FliT is a small helical chaperone involved in building the bacterial flagellum. The site in question lay mostly along its helices, where hydrophobic side chains sit among charged and polar ones.

Target sequence: MNHAPHLYFAWQQLVEKSQLMLRLATEEQWDELIASEMAYVNAVQEIAHLTEEVDPSTTMQEQLRPMLRLILDNESKVKQLLQIRMDELAKLVGQSSVQKSVLSAYGDQGGFVLAPQDNLF

Starting nanobody: QVQLVESGGGVVQPGRSLRLSCAASGFTLSDYSTGWYRQAPGKQRELVAYISSVSGIARYADSVKGRFTISRDNSKNTMYLQMNSLKPEDTAVYYCARLDMRELFKYYWGQGTQVTVSS

Predicted complex (target, then binder):
């Protein structure tokens, strides 16, 4: 109980960070999205520490449950958008790897080395 | 029941290496953001490294970049922290944790394993 106002502020900050991540993903600002993820993870851990010794009331849980639902919805959307981007990058890297292999073959003149990309992530 | 159990801590000299393990049960590691944090005496916990369930990317605190490597072995449901070039400043209790918020007031971290780096 002694941290209830701080707990609600911490949850509101987490919601805002999840909304920021969704906005960054929607606007295709991928570097900024990845950079913001650590702050999001730290905010989750801050809430975990604030509530380690809290005996949660039914009223508190019902007030926080809509915030959790919003966070989970935002996280799911960010994950979906990022997966689409990762799939696009995998296609581009695969195309680039083929181009590099072709360029190596031309530069070698007498050799043609084809190897599957072992560590394509 | 969700559990996380750390192991592999110890006392080592500066410049040496340790590999921490985190055995998870009750959930599949790859479905969650998971990572390591540490707490030195009298200091707040700090996040050391994690692997995101959203991006799949490993991220590191600046103080450990280039020295520590986080990894997972999904067949063993186990996460690792390879700690190279250890410094006295790395002395802490290291905890592995599930970093996602999925349920209210349900947070999961282990009991911790002590790492001490001293001459």
């Amino acid at each position: 109980m002694n941290h209830a106002p701080h707990l609600y502020f911490a949850w509101q900050q987490l919601v805002e960070k999840s909304q920021l991540m969704l906005r960054l993903a929607t606007e295709e600002q991928w570097d900024e999205l990845i950079a913001s993820e650590m702050a999001y993870v730290n905010a989750v851990q801050e809430i975990a520490h604030l509530t380690e010794e809290v005996d949660p009331s039914t009223t508190m849980q019902e007030q926080l449950r809509p915030m959790l639902r919003l966070i989970l919805d935002n996280e799911s959307k960010v994950k979906q958008l990022l997966q689409i981007r990762m799939d696009e990058l995998a296609k581009l890297v695969g195309q680039s790897s083929v181009q590099k292999s072709v360029l190596s073959a031309y530069g070698d003149q007498g050799g043609f080395v084809l190897a599957p990309q072992d560590n394509l992530f | 029941q969700v559990q996380l159990v750390e192991s592999g801590g110890g006392v080592v000299q500066p410049g040496r290496s340790l590999r921490l393990s985190c055995a998870a049960s009750g959930f599949t590691l790859s479905d969650y953001s998971t990572g390591w944090y540490r707490q030195a005496p009298g200091k707040q916990r700090e996040l050391v490294a994690y692997i995101s369930s959203v991006s799949g990317i490993a991220r590191y605190a600046d103080s450990v970049k280039g020295r520590f490597t986080i990894s997972r072995d999904n067949s063993k449901n186990t996460m690792y922290l390879q700690m190279n070039s250890l410094k006295p400043e790395d002395t802490a209790v290291y905890y592995c944790a599930r970093l996602d918020m999925r349920e209210l007031f349900k947070y999961y971290w282990g009991q911790g394993t002590q790492v001490t780096v001293s001459s």

All structures and binding outcomes here were computed, not measured. Numbering runs sequentially along each chain, not by an antibody scheme. Each trial mutated the template, meaning the best design so far.

After F105I, the binder showed a predicted gain in affinity over the starting design. In CDR3, the phenylalanine had rested against target residues including L7, P56 and L64. With the pose shifted, isoleucine met the target's W11, V44, I47 and A48, a hydrophobic patch that plausibly suited a compact, branched side chain. This became the template.

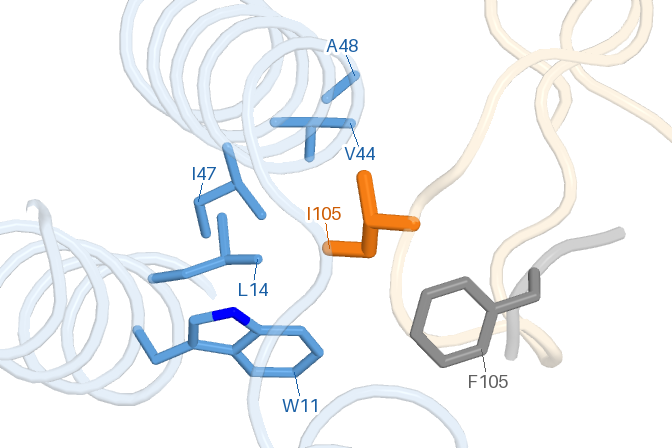
F105I by target W11, V44, I47 and A48, with the old binder laid onto the new pose (old side chain gray, new orange, target residues blue). Throughout, dashed lines are the polar contacts of just the one model drawn; some don't hold up in repeat predictions, and the text doesn't count them.

Scoring S52F/S53V/L104Y suggested better predicted binding. In CDR2, position 52 traded a hydrogen bond to target E37 for packing against M21, E37, Y40 and V41, while position 53 still only grazed target K79. In CDR3, Y104 kept leucine's contacts with target W11, Q61, L64, R65 and L68, adding hydrogen bonds to R65 and the Q61 backbone. Either ring could have helped, and all three mutations were carried forward.

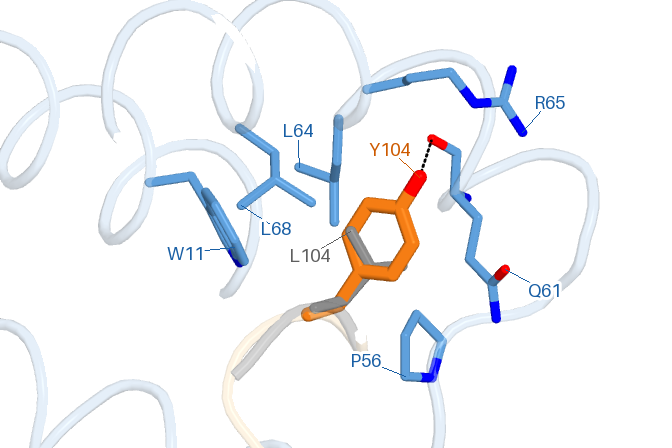
L104Y among target W11, Q61, L64, R65 and L68.

The V54F/R59H variant lost a great deal of predicted affinity. In CDR2, the bulkier F54 left target V78 and reached M21. H59 hydrogen-bonded to target E37 but lacked arginine's salt bridge there and its bond to the I34 backbone. The binder's Y104 also lost target W11 and Q61, so the cost may have spread across the interface.

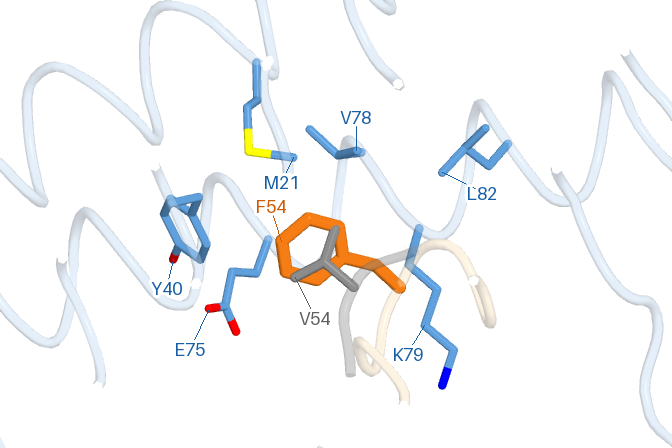
V54F near target M21, E75, V78 and K79.

In terms of predicted binding, F52M/R102F was a large step backward. It removed the binder's F52 ring from the target patch around Y40 and replaced the CDR3 arginine that lay against target L72. The variant could not be placed reliably, leaving no new contacts to explain the result.

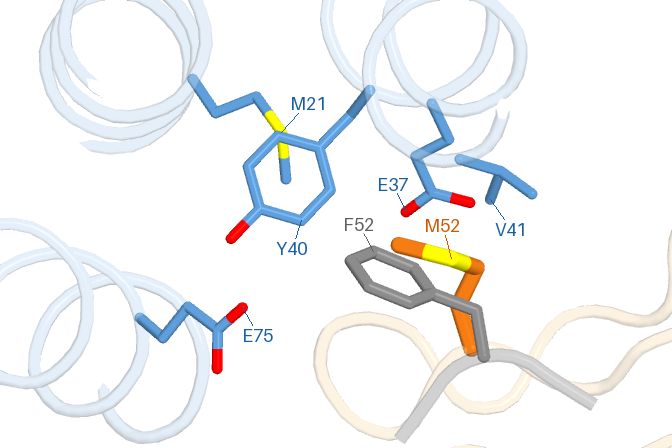
F52M with target M21, E37, Y40 and V41.

The V54P/R59L/Y104F variant's affinity was predicted to sink below the template's. Proline kept target E75 but lost V78 and K79. L59 exchanged arginine's polar bonds for packing along target E37, M38 and V41, while F104 retained tyrosine's neighbors without its hydrogen bonds. Any of these could have contributed.

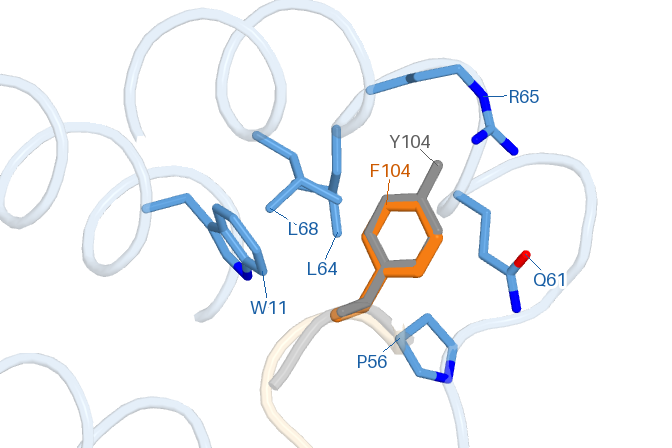
Y104F beside target W11, Q61, R65 and L68.

After Y104N alone, the binder showed a large loss in computed affinity. Tyrosine had packed between target W11 and the helix running from Q61 to L68, whereas asparagine merely brushed L68. The small amide was probably too short to reproduce either the packing or the hydrogen bonds.

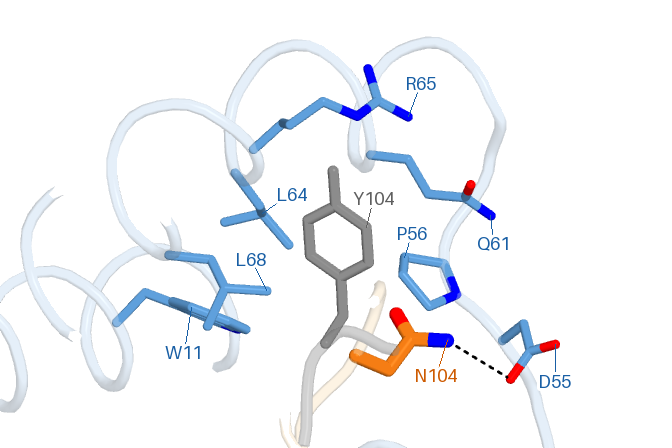
Y104N with target W11, Q61, L64 and L68.

Scoring V54Y/I105D suggested far poorer predicted binding. Y54 kept target K79 but swapped E75 and V78 for L82. D105 made no lasting contact where isoleucine had covered the target's W11 patch. Burying a carboxylate among hydrophobic groups is costly, which offered a likely explanation, though the tyrosine may have shared the blame.

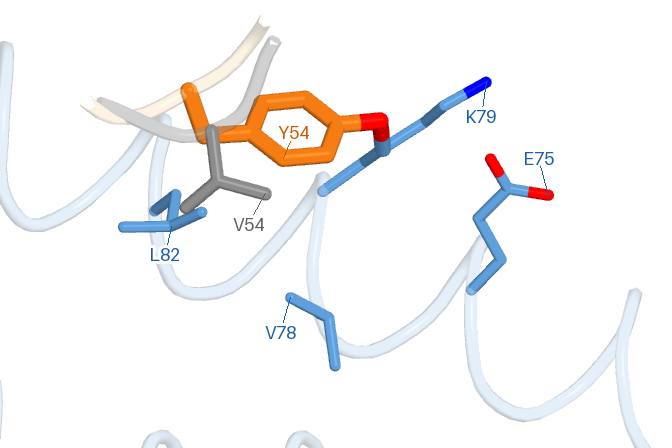
V54Y near target E75, V78, K79 and L82, with the old binder laid onto the new pose.

The S30W/F52M/K106N variant lost much of its modeled affinity. S30 in CDR1 had only skimmed target K79, but F52 had been well packed, and K106 in CDR3 had touched target T51 and formed a salt bridge with D55. No dependable pose emerged. Both variants containing F52M had now ended this way, casting suspicion on it without isolating it.

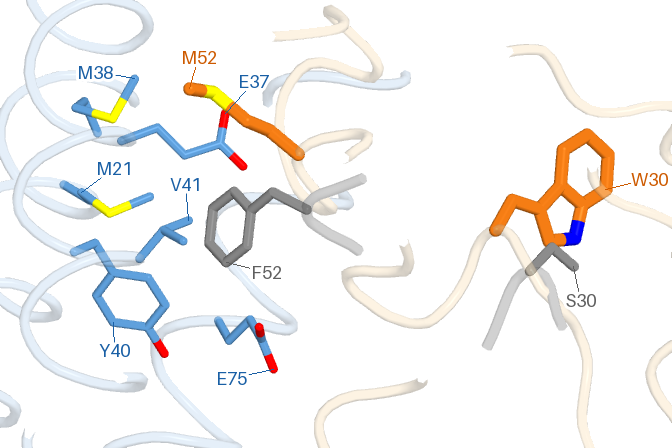
F52M and S30W, shown with target M21, E37, Y40 and V41.

For predicted binding, R59Q/I105P was a step back from the template. Neutral Q59 hydrogen-bonded to target E37 in place of the salt bridge, and P105 held target W11, V44 and I47 but not A48. The binder's Y104 also lost its hydrogen bonds, perhaps because a neighboring proline constrained the loop.

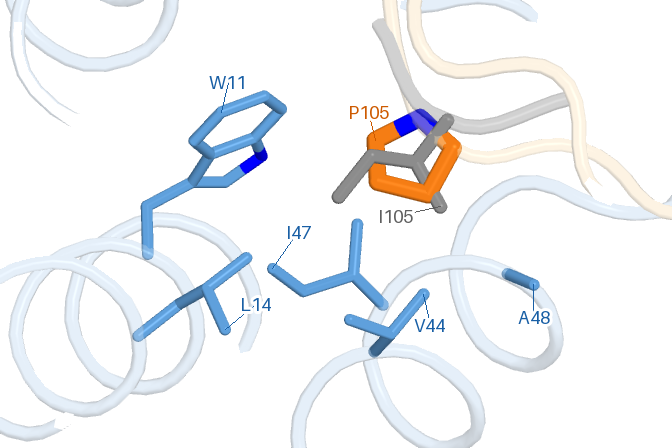
I105P by target W11, V44, I47 and A48.

The F52Y/V54D/Y104R variant's affinity was predicted to fall far below the template's. It added a hydroxyl to a packed ring, put an acid where valine had touched target E75 and V78, and put a positive charge where tyrosine had met target R65. Charge repulsion was conceivable, but there was no trustworthy pose to check it against.

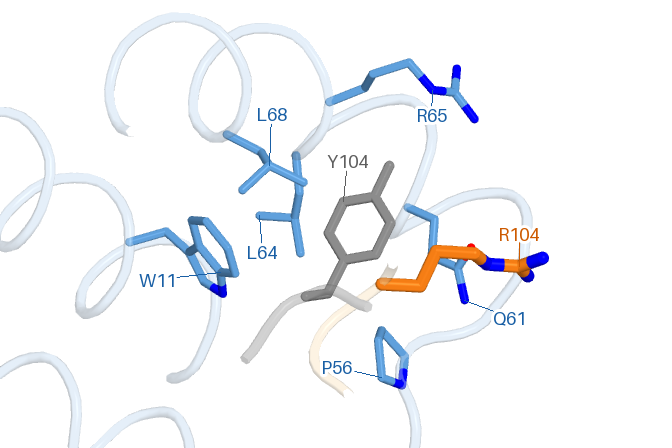
Y104R near target W11, Q61 and R65, with the variant laid onto the earlier design's pose.

After Y50G/Y104E, the binder showed a loss in predicted affinity. Glycine removed the CDR2 ring that had leaned on target V41, and E104 scarcely reached target L68. As the pose moved, the binder's F52 also came away from target M21, E37 and Y40, so aromatic packing suffered in both loops.

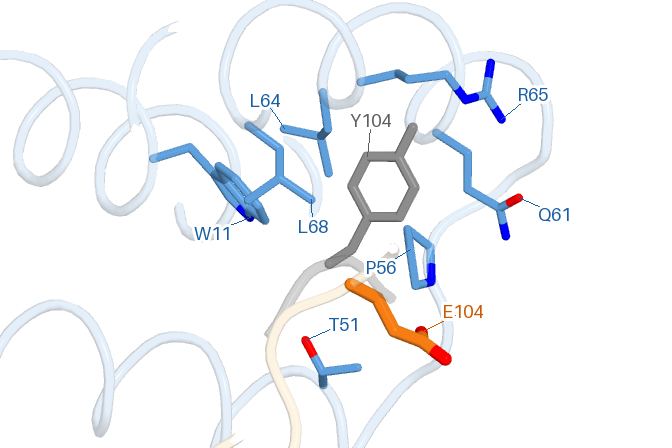
Y104E with target W11, Q61, R65 and L68.

Scoring V53S/M101I/Y104N pointed to much poorer predicted binding. Position 53 remained at the fringe of target K79, and I101 in CDR3 touched target L72 as methionine had. N104, however, found no stable partner. The earlier result for Y104N alone suggested that it could account for the drop.

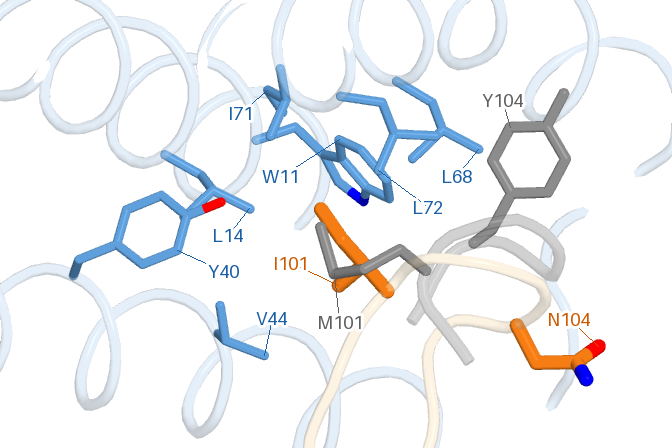
Y104N and M101I, shown with target W11, L68 and L72.

The S55T variant roughly kept its predicted affinity. Threonine preserved this CDR2 position's hydrogen bond to target E37, as its hydroxyl would allow, and added packing against E37 and L82. The extra contact brought no clear benefit, so the template retained serine.

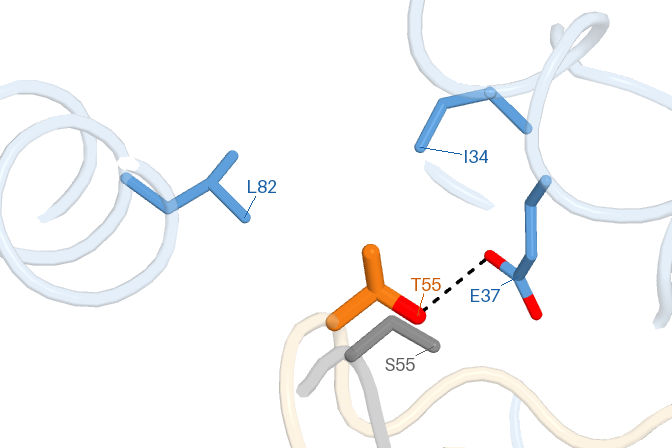
S55T beside target I34, E37 and L82.

In terms of computed binding, Y104R alone was a step backward. Arginine formed a salt bridge with target D55 but gave up tyrosine's contacts with W11 and the Q61 helix. An ion pair apparently could not repay the loss of a well-seated ring.

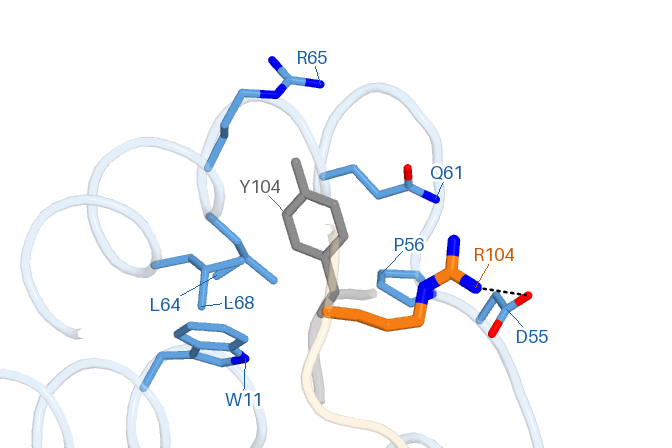
Y104R with target W11, D55, Q61 and R65.

The R59L/Y107H variant's affinity was predicted to rise above the template's. L59 surrendered the salt bridge to target E37 and the bond to the I34 backbone, settling against hydrophobic M38 and V41. In CDR3, H107 hydrogen-bonded to target E52, whereas tyrosine had engaged Q45 and A48. R59L had also appeared in a losing combination, and neither mutation was tested alone, so the credit belonged to the pair. Both entered the template.

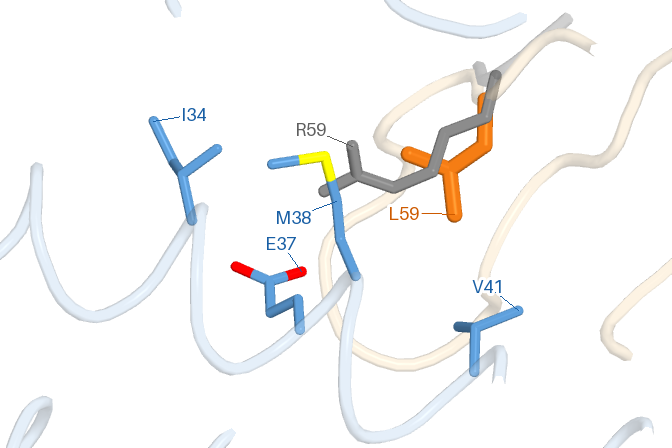
R59L near target I34, E37, M38 and V41.

After Y104L/H107Y, the binder showed a predicted loss in affinity relative to this new template. Both mutations restored starting residues. L104 kept much of the packing but lost target L64 and the hydrogen bond to the Q61 backbone, while Y107 exchanged the bond to target E52 for contact with A48. The binder's K106 also lost its salt bridge to target D55, so missing polar links may have explained the decline.

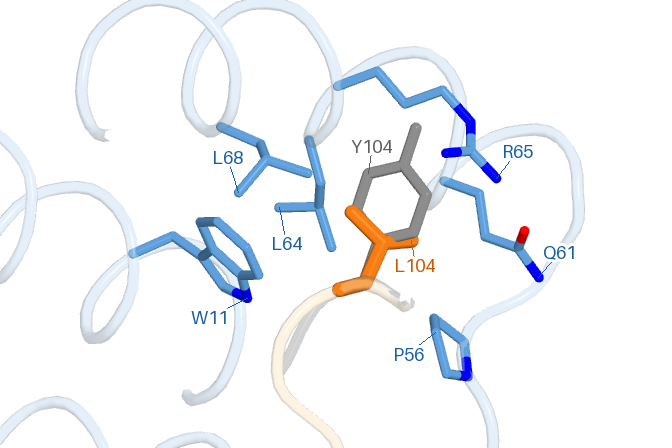
Y104L among target W11, Q61, L64 and L68.

Scoring Y104N on the updated template again suggested poorer predicted binding. This time asparagine touched target T51 and P56, but it still abandoned W11, Q61, L64 and L68, and the binder's I105 slipped off target V44. The new contacts seemed an inadequate substitute for the ring's.

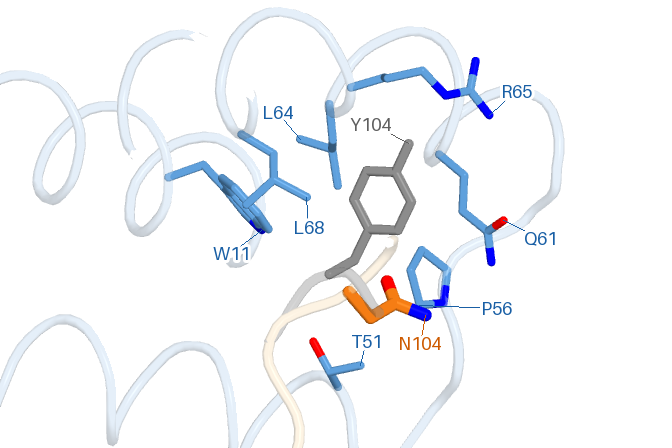
Y104N with target W11, T51, P56 and Q61.

The best design overall was therefore S52F/S53V/R59L/L104Y/F105I/Y107H. It was predicted to bind far better than the starting nanobody, with a confidently modeled interface.

Final sequence: QVQLVESGGGVVQPGRSLRLSCAASGFTLSDYSTGWYRQAPGKQRELVAYIFVVSGIALYADSVKGRFTISRDNSKNTMYLQMNSLKPEDTAVYYCARLDMREYIKHYWGQGTQVTVSS

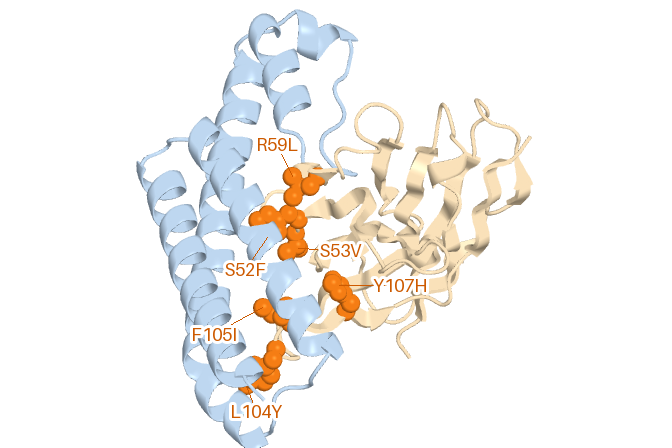
The whole final complex, with the target pale blue, the binder pale orange and side chains that differ from the start as orange spheres.

The predictions favored a binder that covered FliT's hydrophobic patches with both CDR3 and CDR2. The firmest evidence was in CDR3, where single mutations supported tyrosine at 104, packed by target W11 and bonded to the Q61 backbone, and isoleucine at 105, against target W11, V44, I47 and A48. In CDR2, the favored arrangement had aromatic rings at 50 and 52 near target V41, a small hydrophobic valine at 54, and serine or threonine at 55 for target E37. Leucine at 59 and histidine at 107 were favored together, with the binder's K106 paired to target D55.

The predictions argued most directly against replacing the binder's Y104 with a short polar residue or a charged one. Variants that replaced Y50, F52 or V54, or put aspartate or proline at 105, also fared worse, although those mutations always came with others. New contacts, even a salt bridge, did not make up for losing the aromatic packing beside target W11.